# Reshaping a minibinder against a fungal acetyltransferase domain

An arginine projects from a strand of the target, close to several aromatic side chains, and offers hydrogen bonds to the binder's helix. The target is the N-acetyltransferase domain of the mitochondrial amino-acid acetyltransferase from Pyrenophora tritici-repentis. The 64-residue minibinder meets it with that helix, a long loop and two strands.

Target sequence: NPSIELADDPRINFPKLVDLIDDSFQRKLHPKNYLDRIHGRVAGIIIAGDYEGGAICTWETPKSLQGATPPSVLTPDSPYWIPYLDKFAVLTSSQGSGGVSDIVWAALTRTCFPDGVVWRSRTSNPVNKWYQERSMGMWKLPGDQWTMFWTTEGIVGGWEQGKWGDVDDAKKRD

Starting binder: SDVDTSGFSPSEKALFEIHERLTAADDDDSDNNAPSSSRAPGARGIVLILDYQGEMKEYLIEVN

Backbone model:
Amino acid sequence: NPSIELADDPRINFPKLVDLIDDSFQRKLHPKNYLDRIHGRVAGIIIAGDYEGGAICTWETPKSLQGATPPSVLTPDSPYWIPYLDKFAVLTSSQGSGGVSDIVWAALTRTCFPDGVVWRSRTSNPVNKWYQERSMGMWKLPGDQWTMFWTTEGIVGGWEQGKWGDVDDAKKRD
Amino acid sequence: SDVDTSGFSPSEKALFEIHERLTAADDDDSDNNAPSSSRAPGARGIVLILDYQGEMKEYLIEVN
């Protein structure tokens, strides 16, 4: 089935993408482990300029809803797969300018996933004010180390309305 | 995790399960960085998106 494979797509300079992530996060990405983790689940890739900024988005679903065979085609309307902003990276030399982050964010929220996107950030992250200003909702997760954010009411409201299935019901079926 | 989720809404249960899986699997979970200041005019960007038919689409975005 169709998927984006970061290391194999000729439109993507994968070593350069890794360099961007390493620089932005100030730590080395483990590329083989990362590729193995996201294999078959890449939802979108954003690259701004000459790799001054970018994002990697994945399709995610609750663990208890993964018991059935996934659909052969993933869509934003799938009742158990949502787009998740896994990596949001801007070169440290380009941070502080603001334009690159805004370009990537606009592409993410207007072009890629206008119906919504979800992400996490450490609760202590000084960037969280920037995230809060751009979110529809947020939740300081139990354990107090992570805050979850989302851009639209609709991306989370389907579970509240039973549209995307009930996690407790899926567990009972197992 | 030992967290009691019985009082969570359906959305909270779903998001928390995603959170737990990501935390268990990801040892490179550093905070994403998003600088908050000045503009960088004239840069160009590209967007590559997997569409609903599974085809990669490329978009050119303009930066003012």

All structures and binding outcomes here are computed predictions for the interface, not measurements. Each mutant is built on and compared with the template, the best design so far. Residues belong to the binder unless marked as the target's.

## The first strand and the long loop

Ile49→Met seems to help predicted binding. In the first strand, isoleucine rests against target Thr111 and Cys112, whereas the flexible methionine keeps only Cys112. Far away, the Ser11 backbone gains a hydrogen bond to target Glu160. The local contacts do not explain the improvement, but this mutant becomes the template.

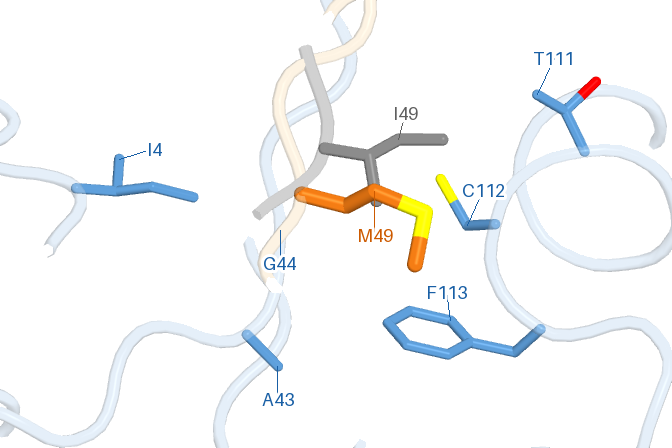
Ile49→Met near target Thr111 and Cys112, with the old side chain gray, the new one orange and target residues blue. Here and below, any dashes link polar atoms that lie close in one sampled model; the discussion ignores those that don't recur across predictions.

Consider Arg21→Tyr + Ser30→Leu + Asn32→Asp + Ser38→Glu, which worsens computed binding. Leu30 settles against target Phe25, Arg27 and Lys87, but Tyr21 loses the salt bridge to target Glu60, and Asp32 loses hydrogen bonds to target Phe88 and Asn125. The binder shifts, and these polar losses may outweigh the new packing.

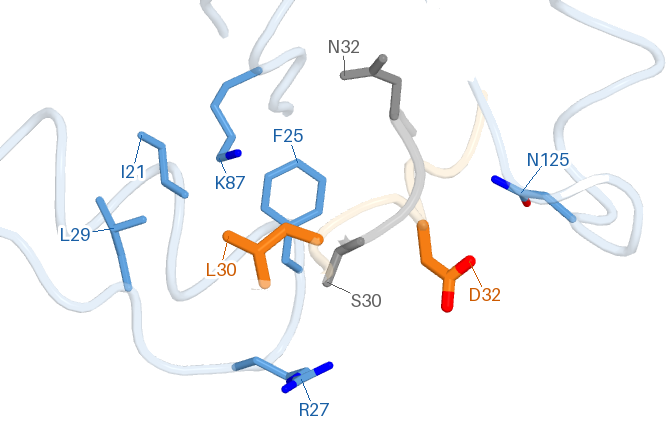
Asn32→Asp and Ser30→Leu near target Phe25, Arg27, Lys87 and Asn125, with the old binder overlaid on the new pose.

Once Ser36→Trp is made, the binder is expected to grip slightly more loosely than the template. The loop serine only grazes the target, while tryptophan reaches target Gln95, Gly96 and Val127. Losses elsewhere, including the contact of Phe8 with target Pro142, may offset that gain.

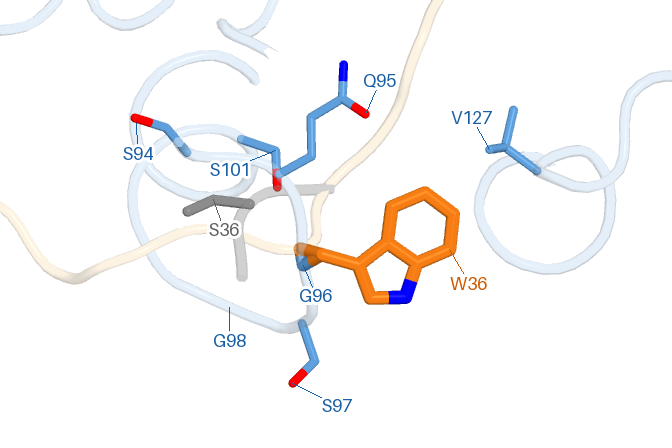
Ser36→Trp beside target Gln95, Gly96 and Val127.

## Along the helix

Once His19→Tyr + Leu22→Ile + Ala25→Gln + Glu58→Asp is introduced, the modelled interaction weakens. Tyr19 still lies against target Arg120, Leu141 and Trp146 but lacks histidine's hydrogen bonds to the arginine, which position 22 also stops touching. Poorer anchoring there is plausible, though no single replacement can be blamed.

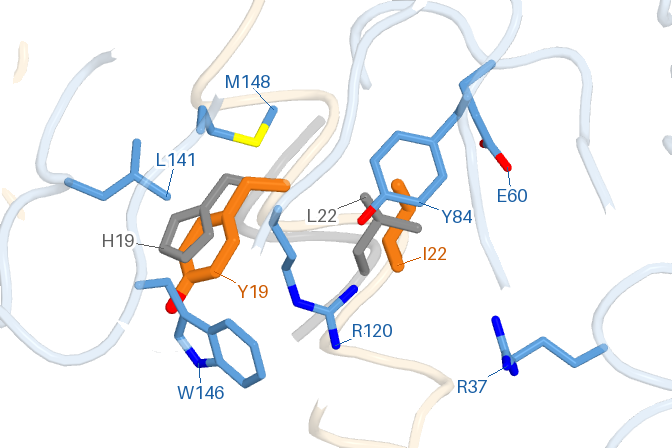
His19→Tyr and Leu22→Ile among target Tyr84, Arg120, Leu141 and Trp146.

Predicted binding after Thr23→Asp is on par with the template's. Threonine hydrogen-bonds to target Arg120, while aspartate hardly reaches it despite the complementary charge. The binder moves, and a new hydrogen bond from Arg21 to target Gln66 may compensate. Thr23 stays.

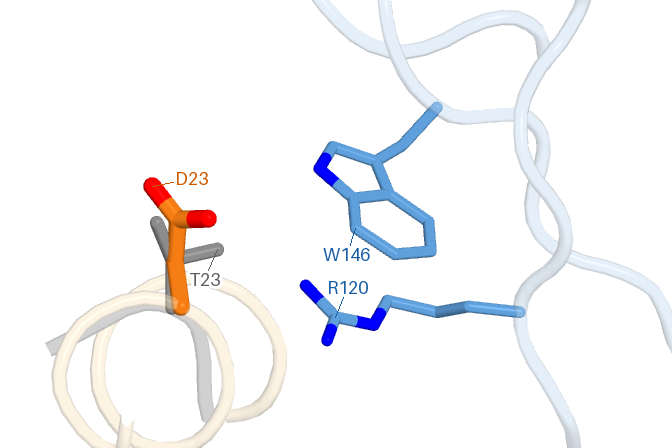
Thr23→Asp near target Arg120 and Trp146.

Glu12→Leu seems to hurt computed binding. Leucine keeps glutamate's contact with target Trp139 and adds target Val167. However, the binder repositions, parting Phe8 from target Pro142 and Pro10 from target Trp159.

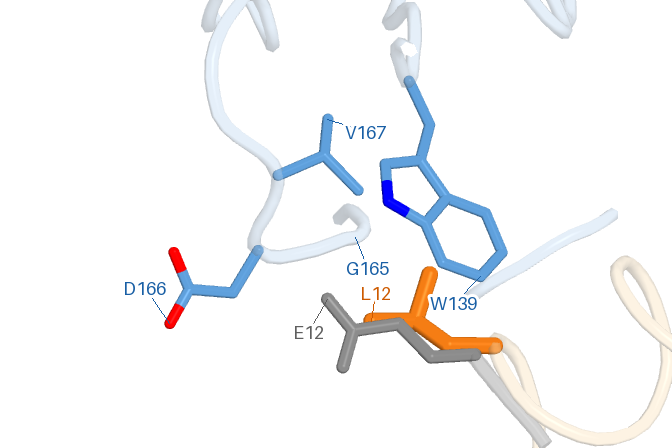
Glu12→Leu beside target Trp139 and Val167.

Consider Glu12→Met, which also worsens predicted binding. Methionine likewise touches target Trp139, and the same Phe8 and Pro10 contacts disappear. A neighboring tryptophan might seem to invite a hydrophobic partner, yet both mutants suggest that glutamate seats the helix better.

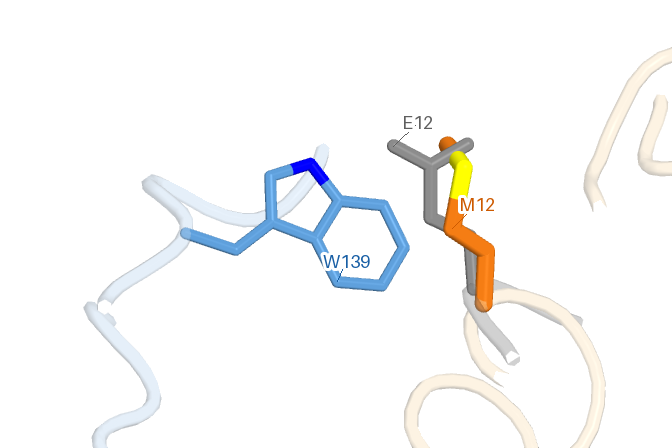
Glu12→Met against target Trp139.

Once Ile18→Tyr + Ser36→Tyr + Ala43→Val + Ile61→Val is made, the modelled grip is looser than the template's. Ile18 fits among target Glu60, Thr61, Pro62 and Ile82, and tyrosine extends further to target Trp159 and Trp164. Its bulk may displace the helix, since Ser9 and Pro10 lose their hold on target Glu160, but the other replacements could contribute.

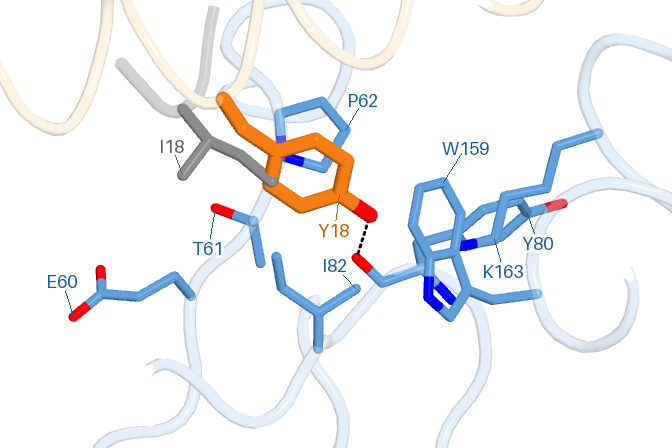
Ile18→Tyr among target Glu60, Pro62, Ile82 and Trp159.

## The strand edge and the helix ends

Once Leu48→Ser is introduced, the predicted interaction strengthens greatly. Leucine lies against target Arg11, Ile12 and Ile45, and its backbone pairs with that last residue. Serine pairs with target Ile47 instead, and in the shifted pose Asp27 gains a salt bridge to target Arg37.

Side chains alternate faces along a strand, so a two-residue slide preserves which way they point. Removing the hydrophobic leucine may free the strand to take up this more favorable alignment. Ser48 joins Met49 in the template.

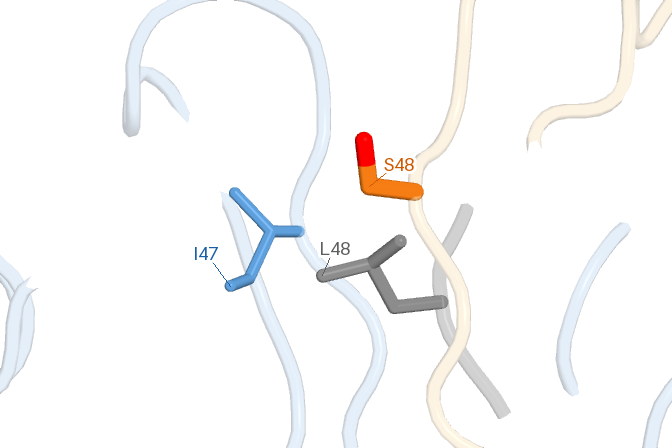
Leu48→Ser beside target Ile47, with the old binder overlaid on the new pose.

Computed binding after Ser9→Tyr + Ala25→Glu + Met56→Tyr + Asn64→Gln is worse than the template's. Tyr9 trades a hydrogen bond to target Glu160 for contacts with target Trp150, Ala170 and Lys171, while Phe8 leaves target Trp139 and Pro142. Glu25 forms salt bridges with target Arg37 and Arg41 but approaches the like-charged target Glu60. Either disturbance could matter.

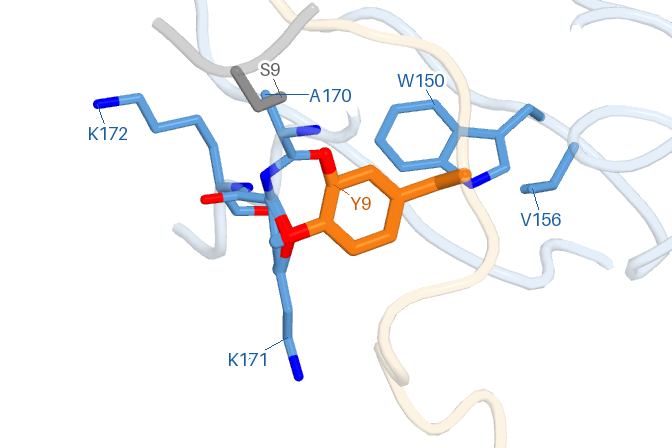
Ser9→Tyr near target Trp150, Ala170 and Lys171, with the old binder overlaid on the new pose.

Arg21→Ala seems not to matter for predicted binding. Shortening this helix side chain removes packing against target Gln66, but also takes a positive charge away from the vicinity of target Arg41. The effects may cancel, and the template keeps arginine.

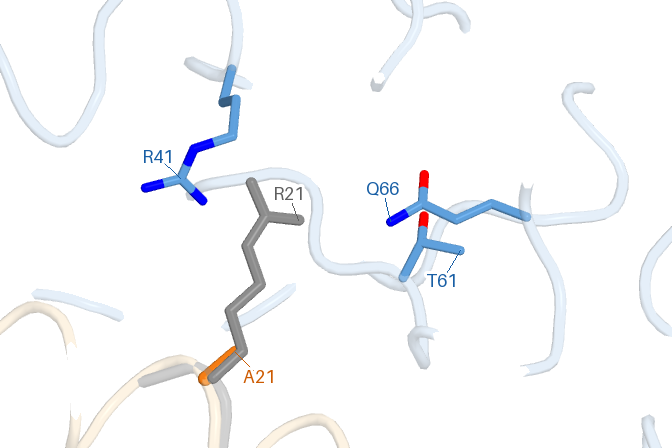
Arg21→Ala near target Arg41 and Gln66.

## The long loop and its neighbors

Consider Asp27→Ser, which leaves modelled binding essentially alone. The salt bridge to target Arg37 vanishes, and serine finds no lasting partner. That bridge is therefore unlikely to explain the benefit of Ser48. The template is unchanged.

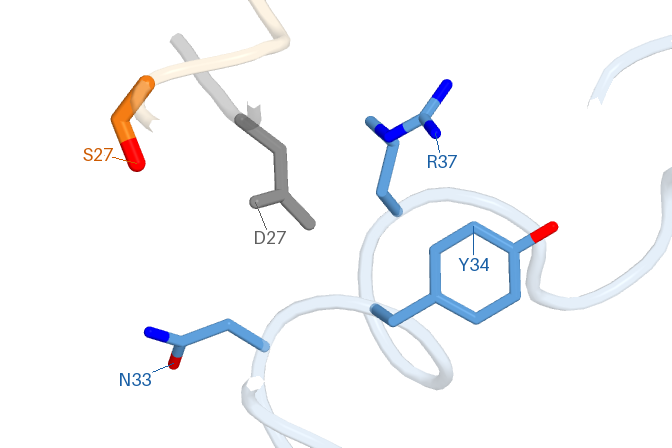
Asp27→Ser near target Arg37.

Once Asp26→Gly + Asp27→Ser + Asp31→Ala + Met49→Ile is made, the binder is expected to grip more tightly than the template. Where Asp31 only brushed the surface, Ala31 nestles against target Phe88, with backbone hydrogen bonds to target Asn125 and Tyr131. Ser27 exchanges the salt bridge for a backbone hydrogen bond to target Arg120, and Asp29 and Ser30 gain hydrogen bonds too. Position 26 remains without a steady partner, and the restored Ile49 keeps target Thr111 and Cys112 while giving up target Ile46 and Ala107.

A less acidic, more flexible loop may settle more easily onto the target, although the credit belongs to the set. All four replacements enter the template.

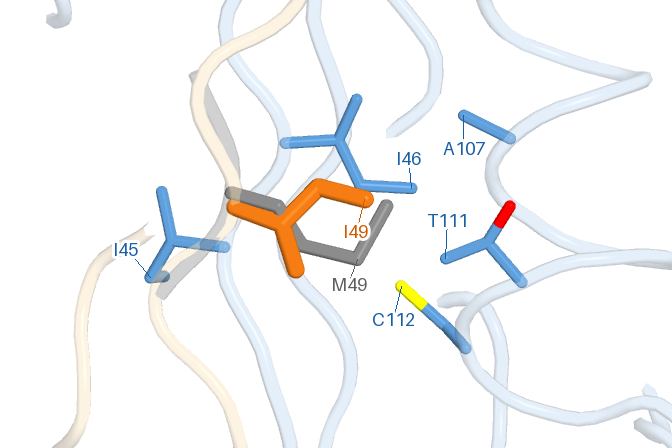
Met49→Ile among target Ile46, Ala107, Thr111 and Cys112.

Once Ser27→Asp + Ser36→Leu + Ser48→Gln + Tyr52→Pro is introduced, the computed interaction stays about as strong. Asp27 forms salt bridges with target Arg37 and Arg120 but nears target Asp86, and Leu36 adds hydrophobic packing. Pro52, lacking an amide hydrogen, loses the backbone pairing with target Ala43, while Gln48 preserves that with target Ile47. Gains and losses may balance, and the set is not adopted.

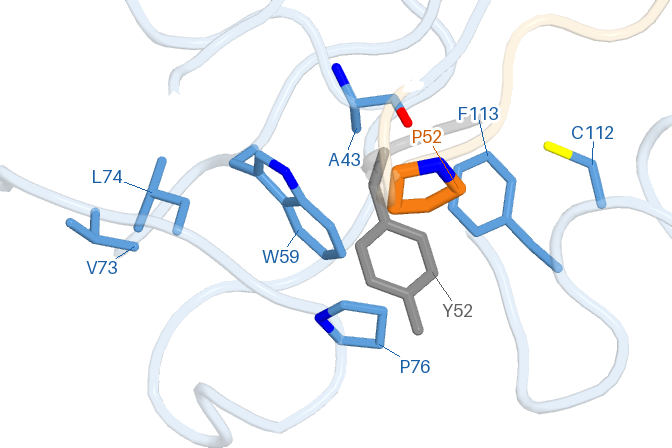
Tyr52→Pro near target Ala43, Trp59, Pro76 and Phe113.

Predicted binding after Ala31→Val is level with the template's. Valine retains alanine's backbone hydrogen bonds and its contact with target Phe88, and adds packing against target Val127 and Tyr131. Backbone placement may count for more here than extra surface. Alanine stays.

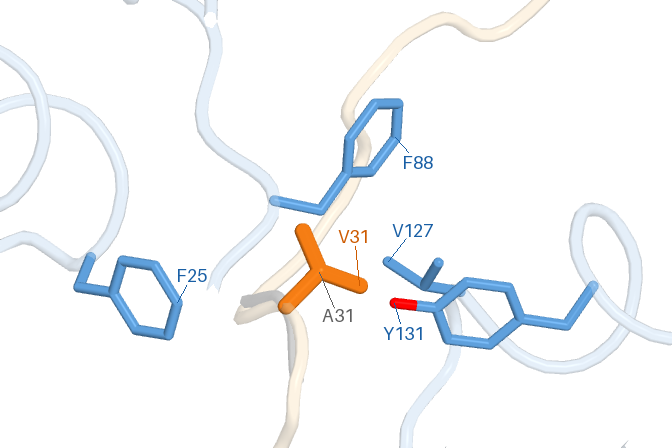
Ala31→Val among target Phe88, Val127 and Tyr131.

His19→Gln, back in the helix, seems to make no difference to computed binding. Like histidine, glutamine hydrogen-bonds to target Arg120 and touches target Leu141 and Trp146. This suggests that a suitably placed polar group can stand in for the ring. The template keeps histidine.

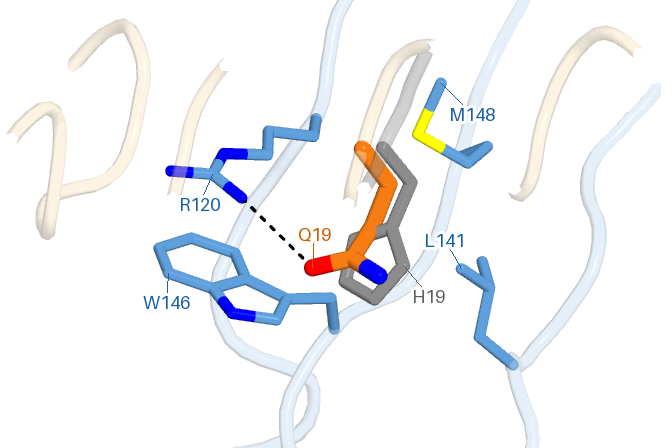
His19→Gln beside target Arg120, Leu141 and Trp146.

## The whole interface

The best design carries Asp26→Gly + Asp27→Ser + Asp31→Ala + Leu48→Ser, with position 49 back at isoleucine. It is predicted to bind far better than the starting binder, and its interface is modelled with confidence.

Final binder: SDVDTSGFSPSEKALFEIHERLTAAGSDDSANNAPSSSRAPGARGIVSILDYQGEMKEYLIEVN

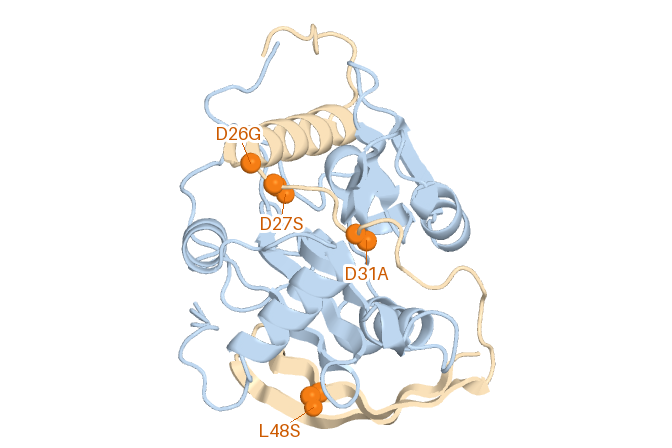
The final complex, with the target pale blue, the binder pale orange and side chains that differ from the start as orange spheres.

The predictions favor a first strand whose positions 46, 48, 50 and 52 pair with the backbone of target Gly49, Ile47, Ile45 and Ala43. Serine suits position 48 much better than leucine, and glutamine keeps the same pairing. Position 49 accommodates isoleucine or methionine. In the loop, they favor fewer acidic residues and a small nonpolar side chain at 31 against target Phe88, while bulk at 36 brings no gain in the mutants tried.

Around the helix, the favored design keeps hydrophobic Phe8, Leu15 and Phe16 against target Trp139, although these positions are never varied. It also retains Ser9, Glu12, Ile18 and a polar partner for target Arg120 at 19, where histidine and glutamine serve about equally. The predictions argue against leucine or methionine at 12 and, less certainly because they come in combinations, tyrosine at 9, 18, 19 or 21. On this target, a larger side chain often gains contacts locally while established ones are lost elsewhere.